Student: The target is an HPt domain-containing protein from Arthrobacter sp. RIT-PI-e.

Target sequence: MAAPLLDRRVLEDMERDFPDSMVVARFADDFCATLQGKLDRLGAALGGSDRVDAHDAVLSLTSSAAMVGAQRLSQTARATERQIAAGDLEAAARSLALLCGCGIETRQELQRTYLTHH

Starting minibinder: MSKRERYEEQFEILEEIAAKLEGSPGGSSRKRRFGLAFAENFLDEVVSDDDPDDDELIRALTQLIRQIKALLQ

Backbone model:
Amino acid sequence: MAAPLLDRRVLEDMERDFPDSMVVARFADDFCATLQGKLDRLGAALGGSDRVDAHDAVLSLTSSAAMVGAQRLSQTARATERQIAAGDLEAAARSLALLCGCGIETRQELQRTYLTHH
Amino acid sequence: MSKRERYEEQFEILEEIAAKLEGSPGGSSRKRRFGLAFAENFLDEVVSDDDPDDDELIRALTQLIRQIKALLQ
């Protein structure tokens, strides 16, 4: 079974732990606002064969996705990270289209569910 | 919203998170890992911007990350 786009328990736990709605709302909004920049950084690093920056970029993406409960994006990014760590930049570059598509779907899901509840 | 305004708002949110973590010693490890990831992602963004006007923010973020890491131990 494919991982869900969004594990809503992550954000629900966050709202319970930080009941000021500005904290959770700002966090989710910042993820959506910065996601494309993280994908662009990763793409530029892979295109320039900069393995070190590609690794840093994909770790930043993985961590950010995990923080909002973007389970599918996080899992896809972790797979790409392992490819970069193994030096397989061609596989990582092929995964970039999948990451970008998953990122768009994840952002849309966050905006749809976030706006519904806020 | 300007970059500076966004950074100021994000830092205020992080301070609120850190305050809640300090007020709940022995709380959920997920909450502490969240605070650390939030802070580390923010620091990475500020550093990659490579703006000398942000040097004081970088120092403040570095210290706050140290404090949150201490709570993980």
């Amino acid at each position: 079974m494919a991982a869900p786009l969004l594990d809503r328990r992550v954000l629900e736990d966050m709202e319970r732990d930080f009941p000021d709605s500005m904290v959770v709302a700002r966090f989710a909004d910042d993820f959506c606002a910065t996601l494309q920049g993280k994908l662009d950084r990763l793409g530029a690093a892979l295109g320039g064969s900069d393995r070190v920056d590609a690794h840093d970029a994909v770790l930043s993406l993985t961590s950010s996705a995990a923080m909002v409960g973007a389970q599918r994006l996080s899992q896809t990014a972790r797979a790409t990270e392992r490819q970069i760590a193994a030096g397989d930049l061609e596989a990582a570059a092929r995964s970039l289209a999948l990451l970008c598509g998953c990122g768009i779907e994840t952002r849309q899901e966050l905006q749809r569910t976030y706006l519904t509840h806020h | 919203m300007s970059k500076r305004e966004r950074y100021e708002e994000q830092f205020e949110i992080l301070e609120e998170i850190a305050a809640k973590l300090e007020g709940s010693p022995g709380g959920s490890s997920r909450k502490r890992r969240f605070g650390l990831a939030f802070a580390e992602n923010f620091l990475d963004e500020v550093v990659s911007d490579d703006d000398p006007d942000d040097d004081e923010l970088i120092r403040a973020l570095t210290q706050l990350i140290r404090q949150i890491k201490a709570l993980l131990q």

Tutor: All structures and changes in binding here are predictions, not measurements.

Student: What does K31→Q do in the binder's second helix?

Tutor: The modelled interaction is essentially unchanged. Lysine lies against target D17 and F18, while glutamine keeps only D17, and binder R30 picks up target D13. The positive charge seems dispensable, but the starting design remains the parent sequence.

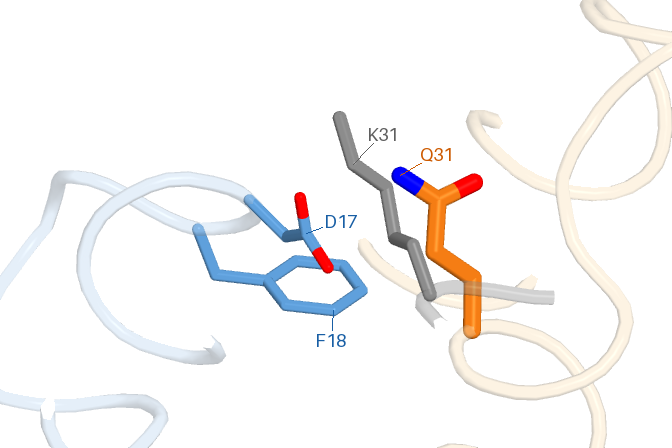
K31→Q beside target D17 and F18, with the old side chain gray, the new one orange and target residues blue. These views use one predicted model apiece and draw its polar contacts as dashes; only those that persist from model to model count as bonds in the text.

Student: And A37→L, further along that helix?

Tutor: No real change is predicted. Both side chains touch target M67, so the extra bulk finds no new partner. Binder Q10 gains contact with target D30, while binder N41 loses its hydrogen bond to target K38. Alanine stays.

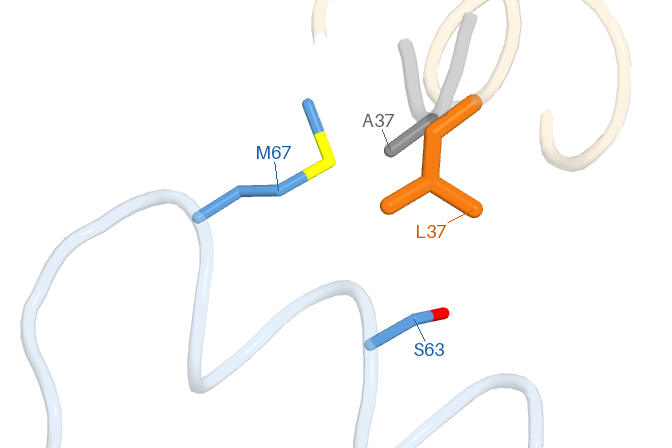
A37→L with target S63 and M67.

Student: What about I17→F in the first helix?

Tutor: That is a predicted loss. Isoleucine nestles against target F18 and V23, but with phenylalanine the binder has no reliable placement. The ring may be too bulky, though that is only an inference.

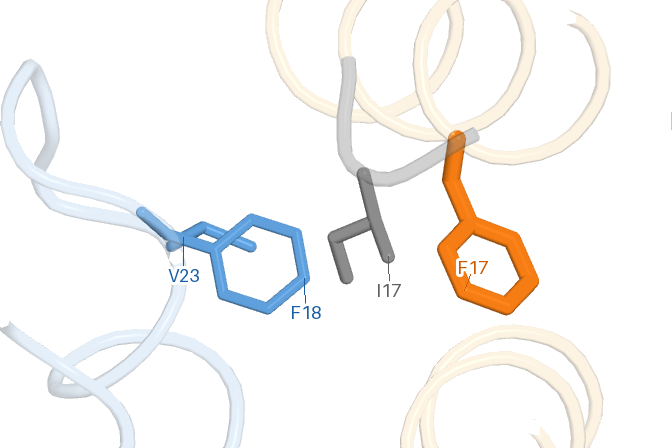
I17→F with target F18 and V23.

Student: How does I13→L fare, a turn earlier?

Tutor: The modelled interaction holds level. Leucine meets target V23 and R26 just as isoleucine does, so either greasy shape appears to fit. The parent sequence keeps isoleucine.

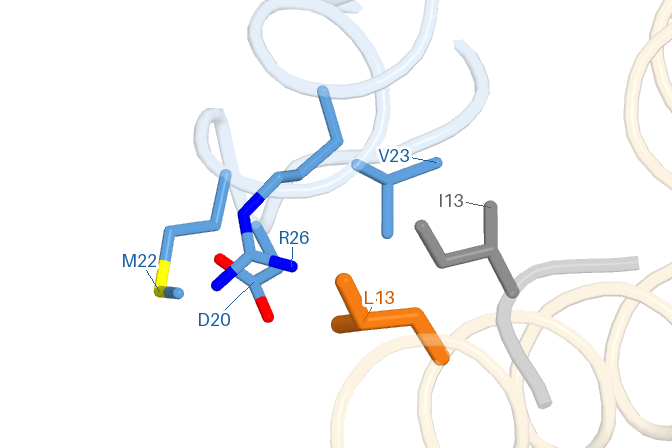
I13→L with target D20, M22, V23 and R26.

Student: What happens with E45→L in the second helix?

Tutor: The modelled interaction gets much stronger. Glutamate only grazes target T34, and leucine brushes D30, A33 and T34. Target V23 also trades its contact with binder I13 for one with binder F38. Such light contacts hardly explain the gain, but a nonpolar side chain may suit the alanine and threonine better than a charge near target D30. This becomes the parent sequence.

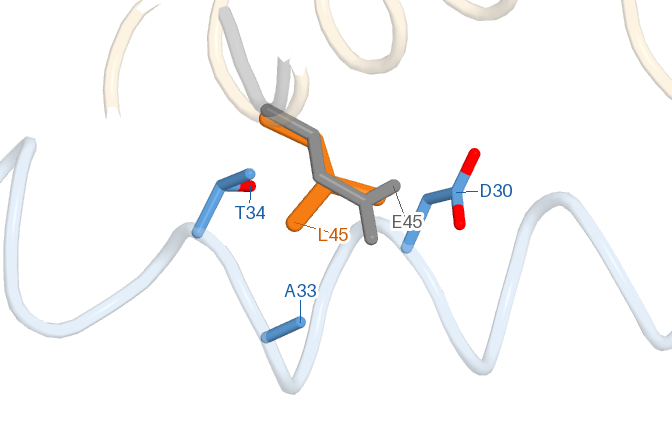
E45→L with target D30, A33 and T34, the old binder laid onto the new pose.

Student: What does K31→R do to it?

Tutor: Predicted binding stays about the same. Arginine keeps lysine's contacts with target D17 and F18, and binder A37 touches target M67. Exchanging long, positive side chains seems neutral here, so lysine stays.

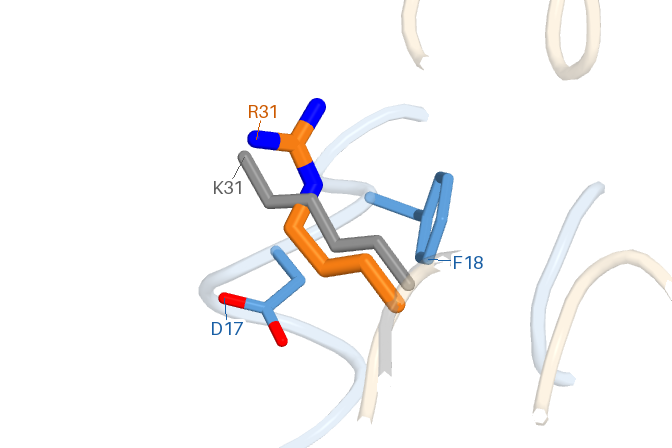
K31→R with target D17 and F18.

Student: And L45→S?

Tutor: A large predicted loss follows. Serine still skims target T34 but no longer reaches D30 or A33, although binder A37 gains target M67. Serine is uncharged, so removing glutamate's charge probably isn't the whole story. Leucine's nonpolar bulk, or its preference for helices, may matter, and it is kept.

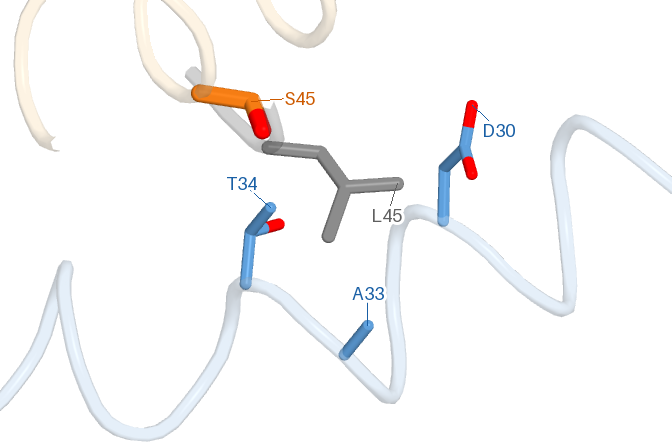
L45→S with target D30, A33 and T34.

Student: What about K31→D together with F38→R?

Tutor: Together they leave the modelled interaction roughly where it was. Aspartate loses target D17 and only grazes F18. Arginine keeps the ring's contacts with target V23 and F27, but not R26. Elsewhere, binder R30 moves from target M14 to D17 and M67, and binder E40 hydrogen-bonds to target S60, while binder Q10 and I17 lose target D30 and F18, respectively. Opposing effects could be cancelling, and neither mutation is kept.

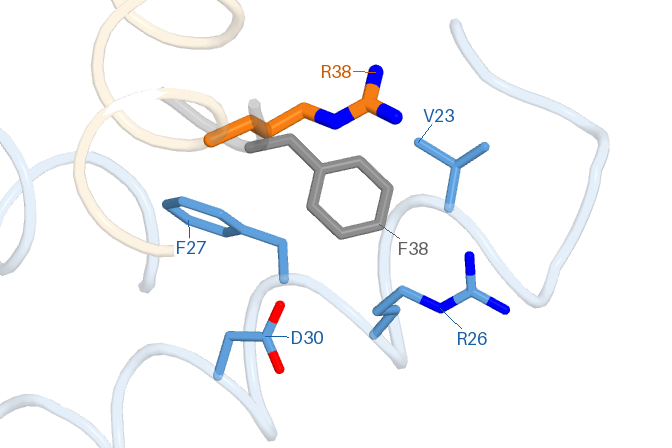
F38→R with target V23, R26, F27 and D30.

Student: How does A39→G turn out?

Tutor: The modelled interaction gets much weaker. Alanine makes no lasting contact with the target, yet the glycine design has no dependable pose. Flexible glycine plausibly loosens the second helix, which carries much of the interface. Alanine stays.

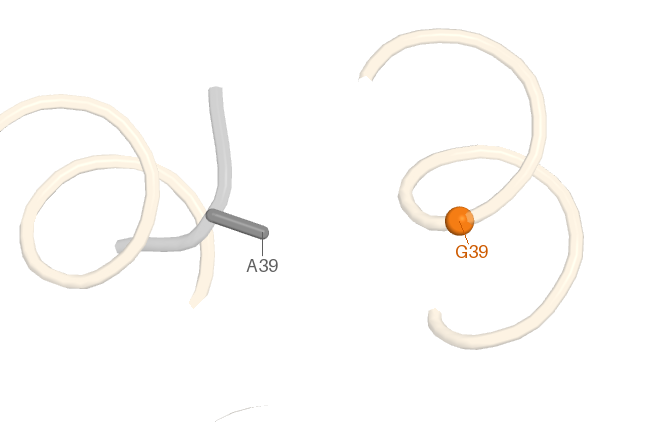
A39→G laid onto the earlier design's pose, with no target residue close enough to draw.

Student: And Q10→S in the first helix?

Tutor: It brings a large predicted gain. Glutamine hydrogen-bonds to target D30, whereas serine bonds to target R26. Binder R6 now also rests against R26, with a backbone hydrogen bond, and target V23 regains binder I13 while losing binder F38. The shorter side chain may let this helix settle around R26. This is the new parent sequence.

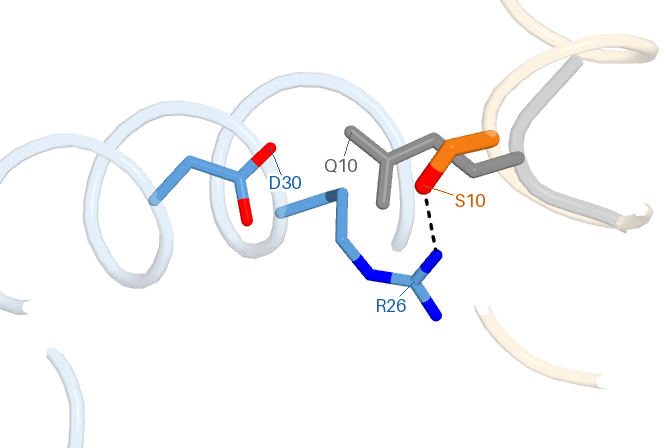
Q10→S with target R26 and D30.

Student: What does K20→F do, later in that helix?

Tutor: The modelled interaction weakens. Neither the parent's lysine nor the phenylalanine holds a steady contact with the target, so contacts don't explain it. Leaving a greasy ring exposed may be unfavorable, and lysine stays.

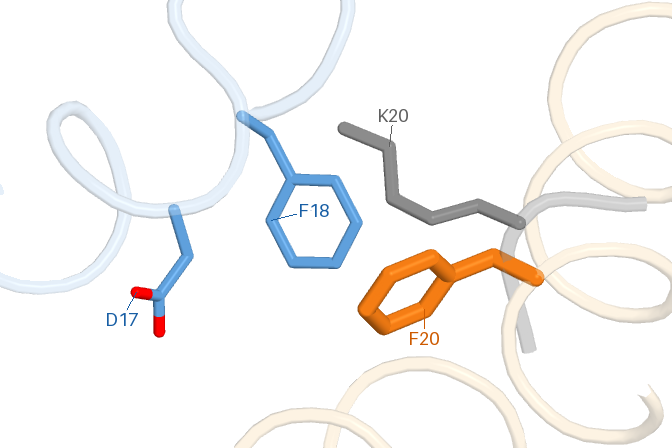
K20→F with target D17 and F18.

Student: What about F38→Y?

Tutor: The predicted loss is large. Tyrosine still lies against target R26 and F27, but binder I13 loses target M22, and binder R30 loses its salt bridge with target D13. The added hydroxyl may fit poorly and nudge the helices. Polarity alone is an unlikely cause, since arginine was tolerated here alongside K31→D.

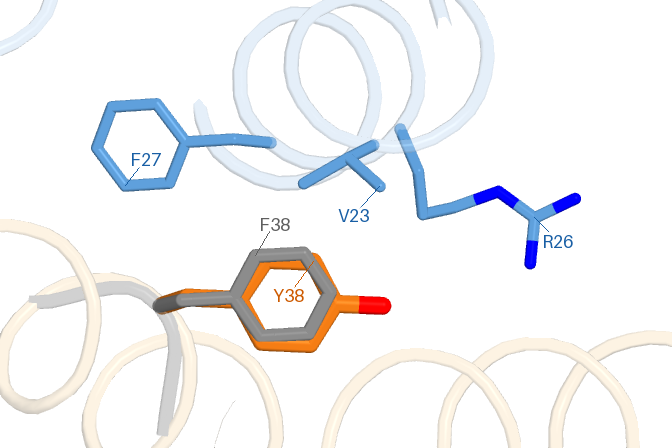
F38→Y with target V23, R26 and F27.

Student: And F38→Y combined with N41→D?

Tutor: Again the modelled interaction is far weaker than the parent's. The pose shifts, and tyrosine keeps target F27 but exchanges R26 for a hydrogen bond to D30. Asparagine's hydrogen bonds to target T34 and K38 give way to aspartate's salt bridge with K38 and bonds to S60 and S64. Binder R6 leaves target R26 for A33 and T34, and binder S10 bonds to target D30. Tyrosine alone gives a large predicted loss, so aspartate need not be at fault. Neither is kept.

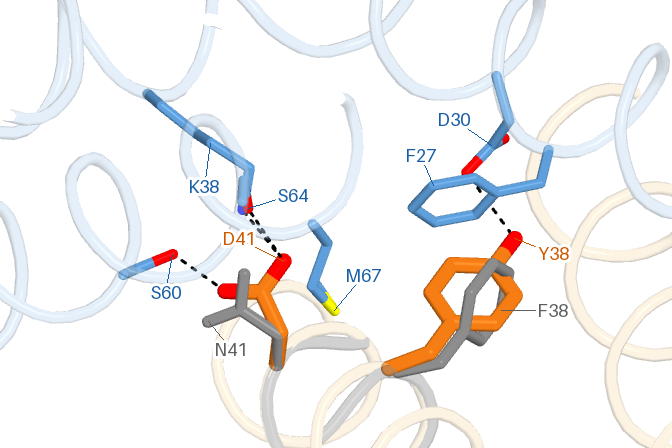
N41→D and F38→Y with target F27, D30, K38, S60, S64 and M67, the old binder laid onto the new pose.

Student: How about R6→Y with N41→D?

Tutor: This pair gives a predicted gain. Tyrosine keeps the packing and backbone hydrogen bond with target R26, without arginine's like charge beside it. A hydrogen bond to target D30 replaces salt bridges to D29 and D30. Aspartate trades asparagine's bonds for a salt bridge with target K38 and a hydrogen bond to S64. Binder R33 and F38 gain target M67 and V23, respectively, while binder R30 loses a contact with target D13. Better charge matching could explain it, but neither mutation can be credited alone. Both enter the parent sequence.

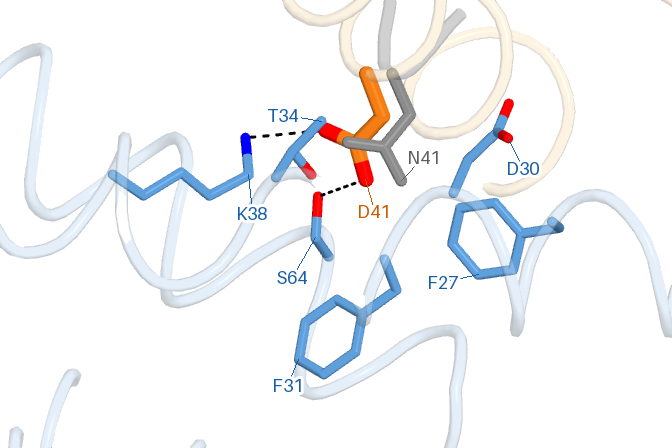
N41→D with target F27, D30, F31, T34, K38 and S64.

Student: What does E16→Q do in the first helix?

Tutor: It makes no appreciable predicted difference. Glutamate sits near the like-charged target D20, and glutamine removes that pairing without forming a steady contact. Any repulsion seems minor, so glutamate stays.

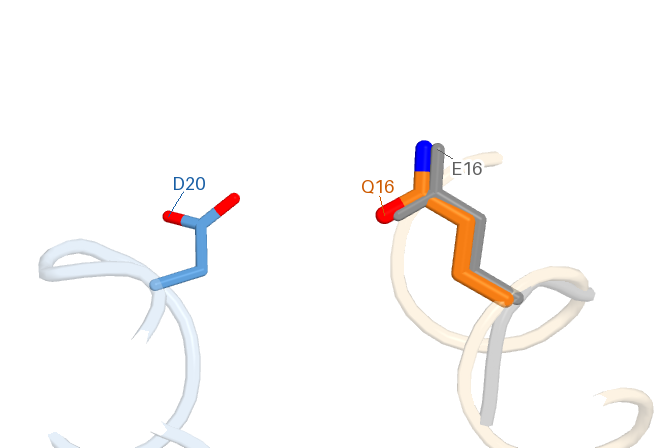
E16→Q with target D20.

Student: And D44→E in the second helix?

Tutor: The modelled interaction is about as strong as before. Both acids form a salt bridge with target K38. Glutamate also leans against that lysine and hydrogen-bonds to target S60, to no evident benefit. Aspartate is retained.

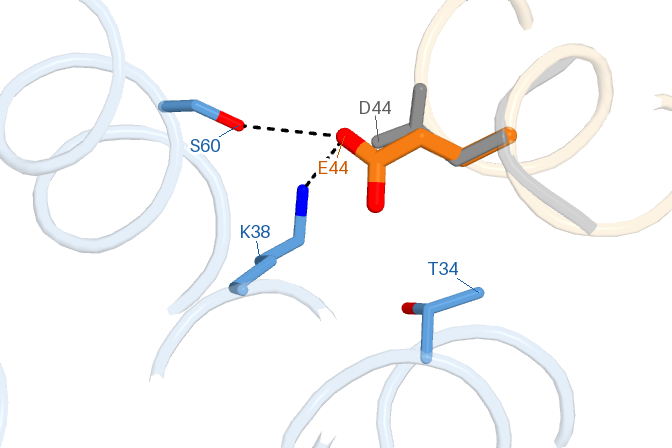
D44→E with target T34, K38 and S60.

Student: Which design is best overall?

Tutor: The one carrying E45→L, Q10→S, R6→Y and N41→D. Its modelled interaction is far stronger than the starting design's, and its interface is confidently predicted.

Final sequence: MSKREYYEESFEILEEIAAKLEGSPGGSSRKRRFGLAFAEDFLDLVVSDDDPDDDELIRALTQLIRQIKALLQ

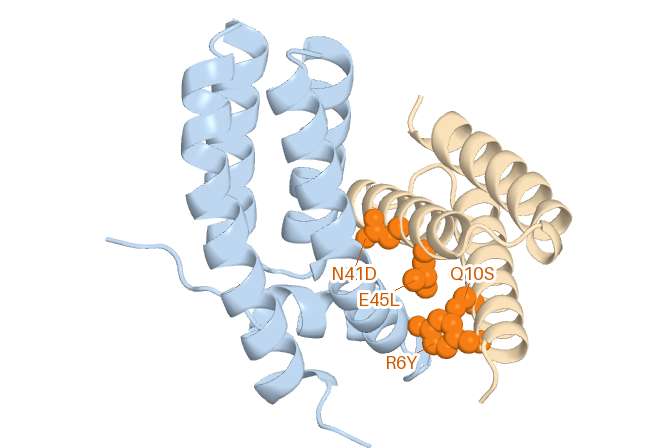
The final complex, target pale blue and binder pale orange, with side chains that differ from the start as orange spheres.

Student: What does this target want from a binder?

Tutor: The predictions favor a nonpolar core. Binder F34, never mutated here, contacts target M14, F18, V23, V24, F27 and M67, flanked by A37 and F38 and by medium-sized aliphatic side chains at 13 and 17. At the edge, they favor leucine at binder position 45, beside target T34.

Around that core, they favor small, polar S10, which joins E9 and Y6 around target R26, and acids at binder 41 and 44 facing target K38, although Y6 and D41 are supported only as a pair. Binder R30 forms salt bridges with target D13 and D17, while binder positions 16 and 31 look tolerant.

They argue against phenylalanine at binder 17 or 20, tyrosine at 38, glutamate or serine at 45, and glycine within the helix at 39.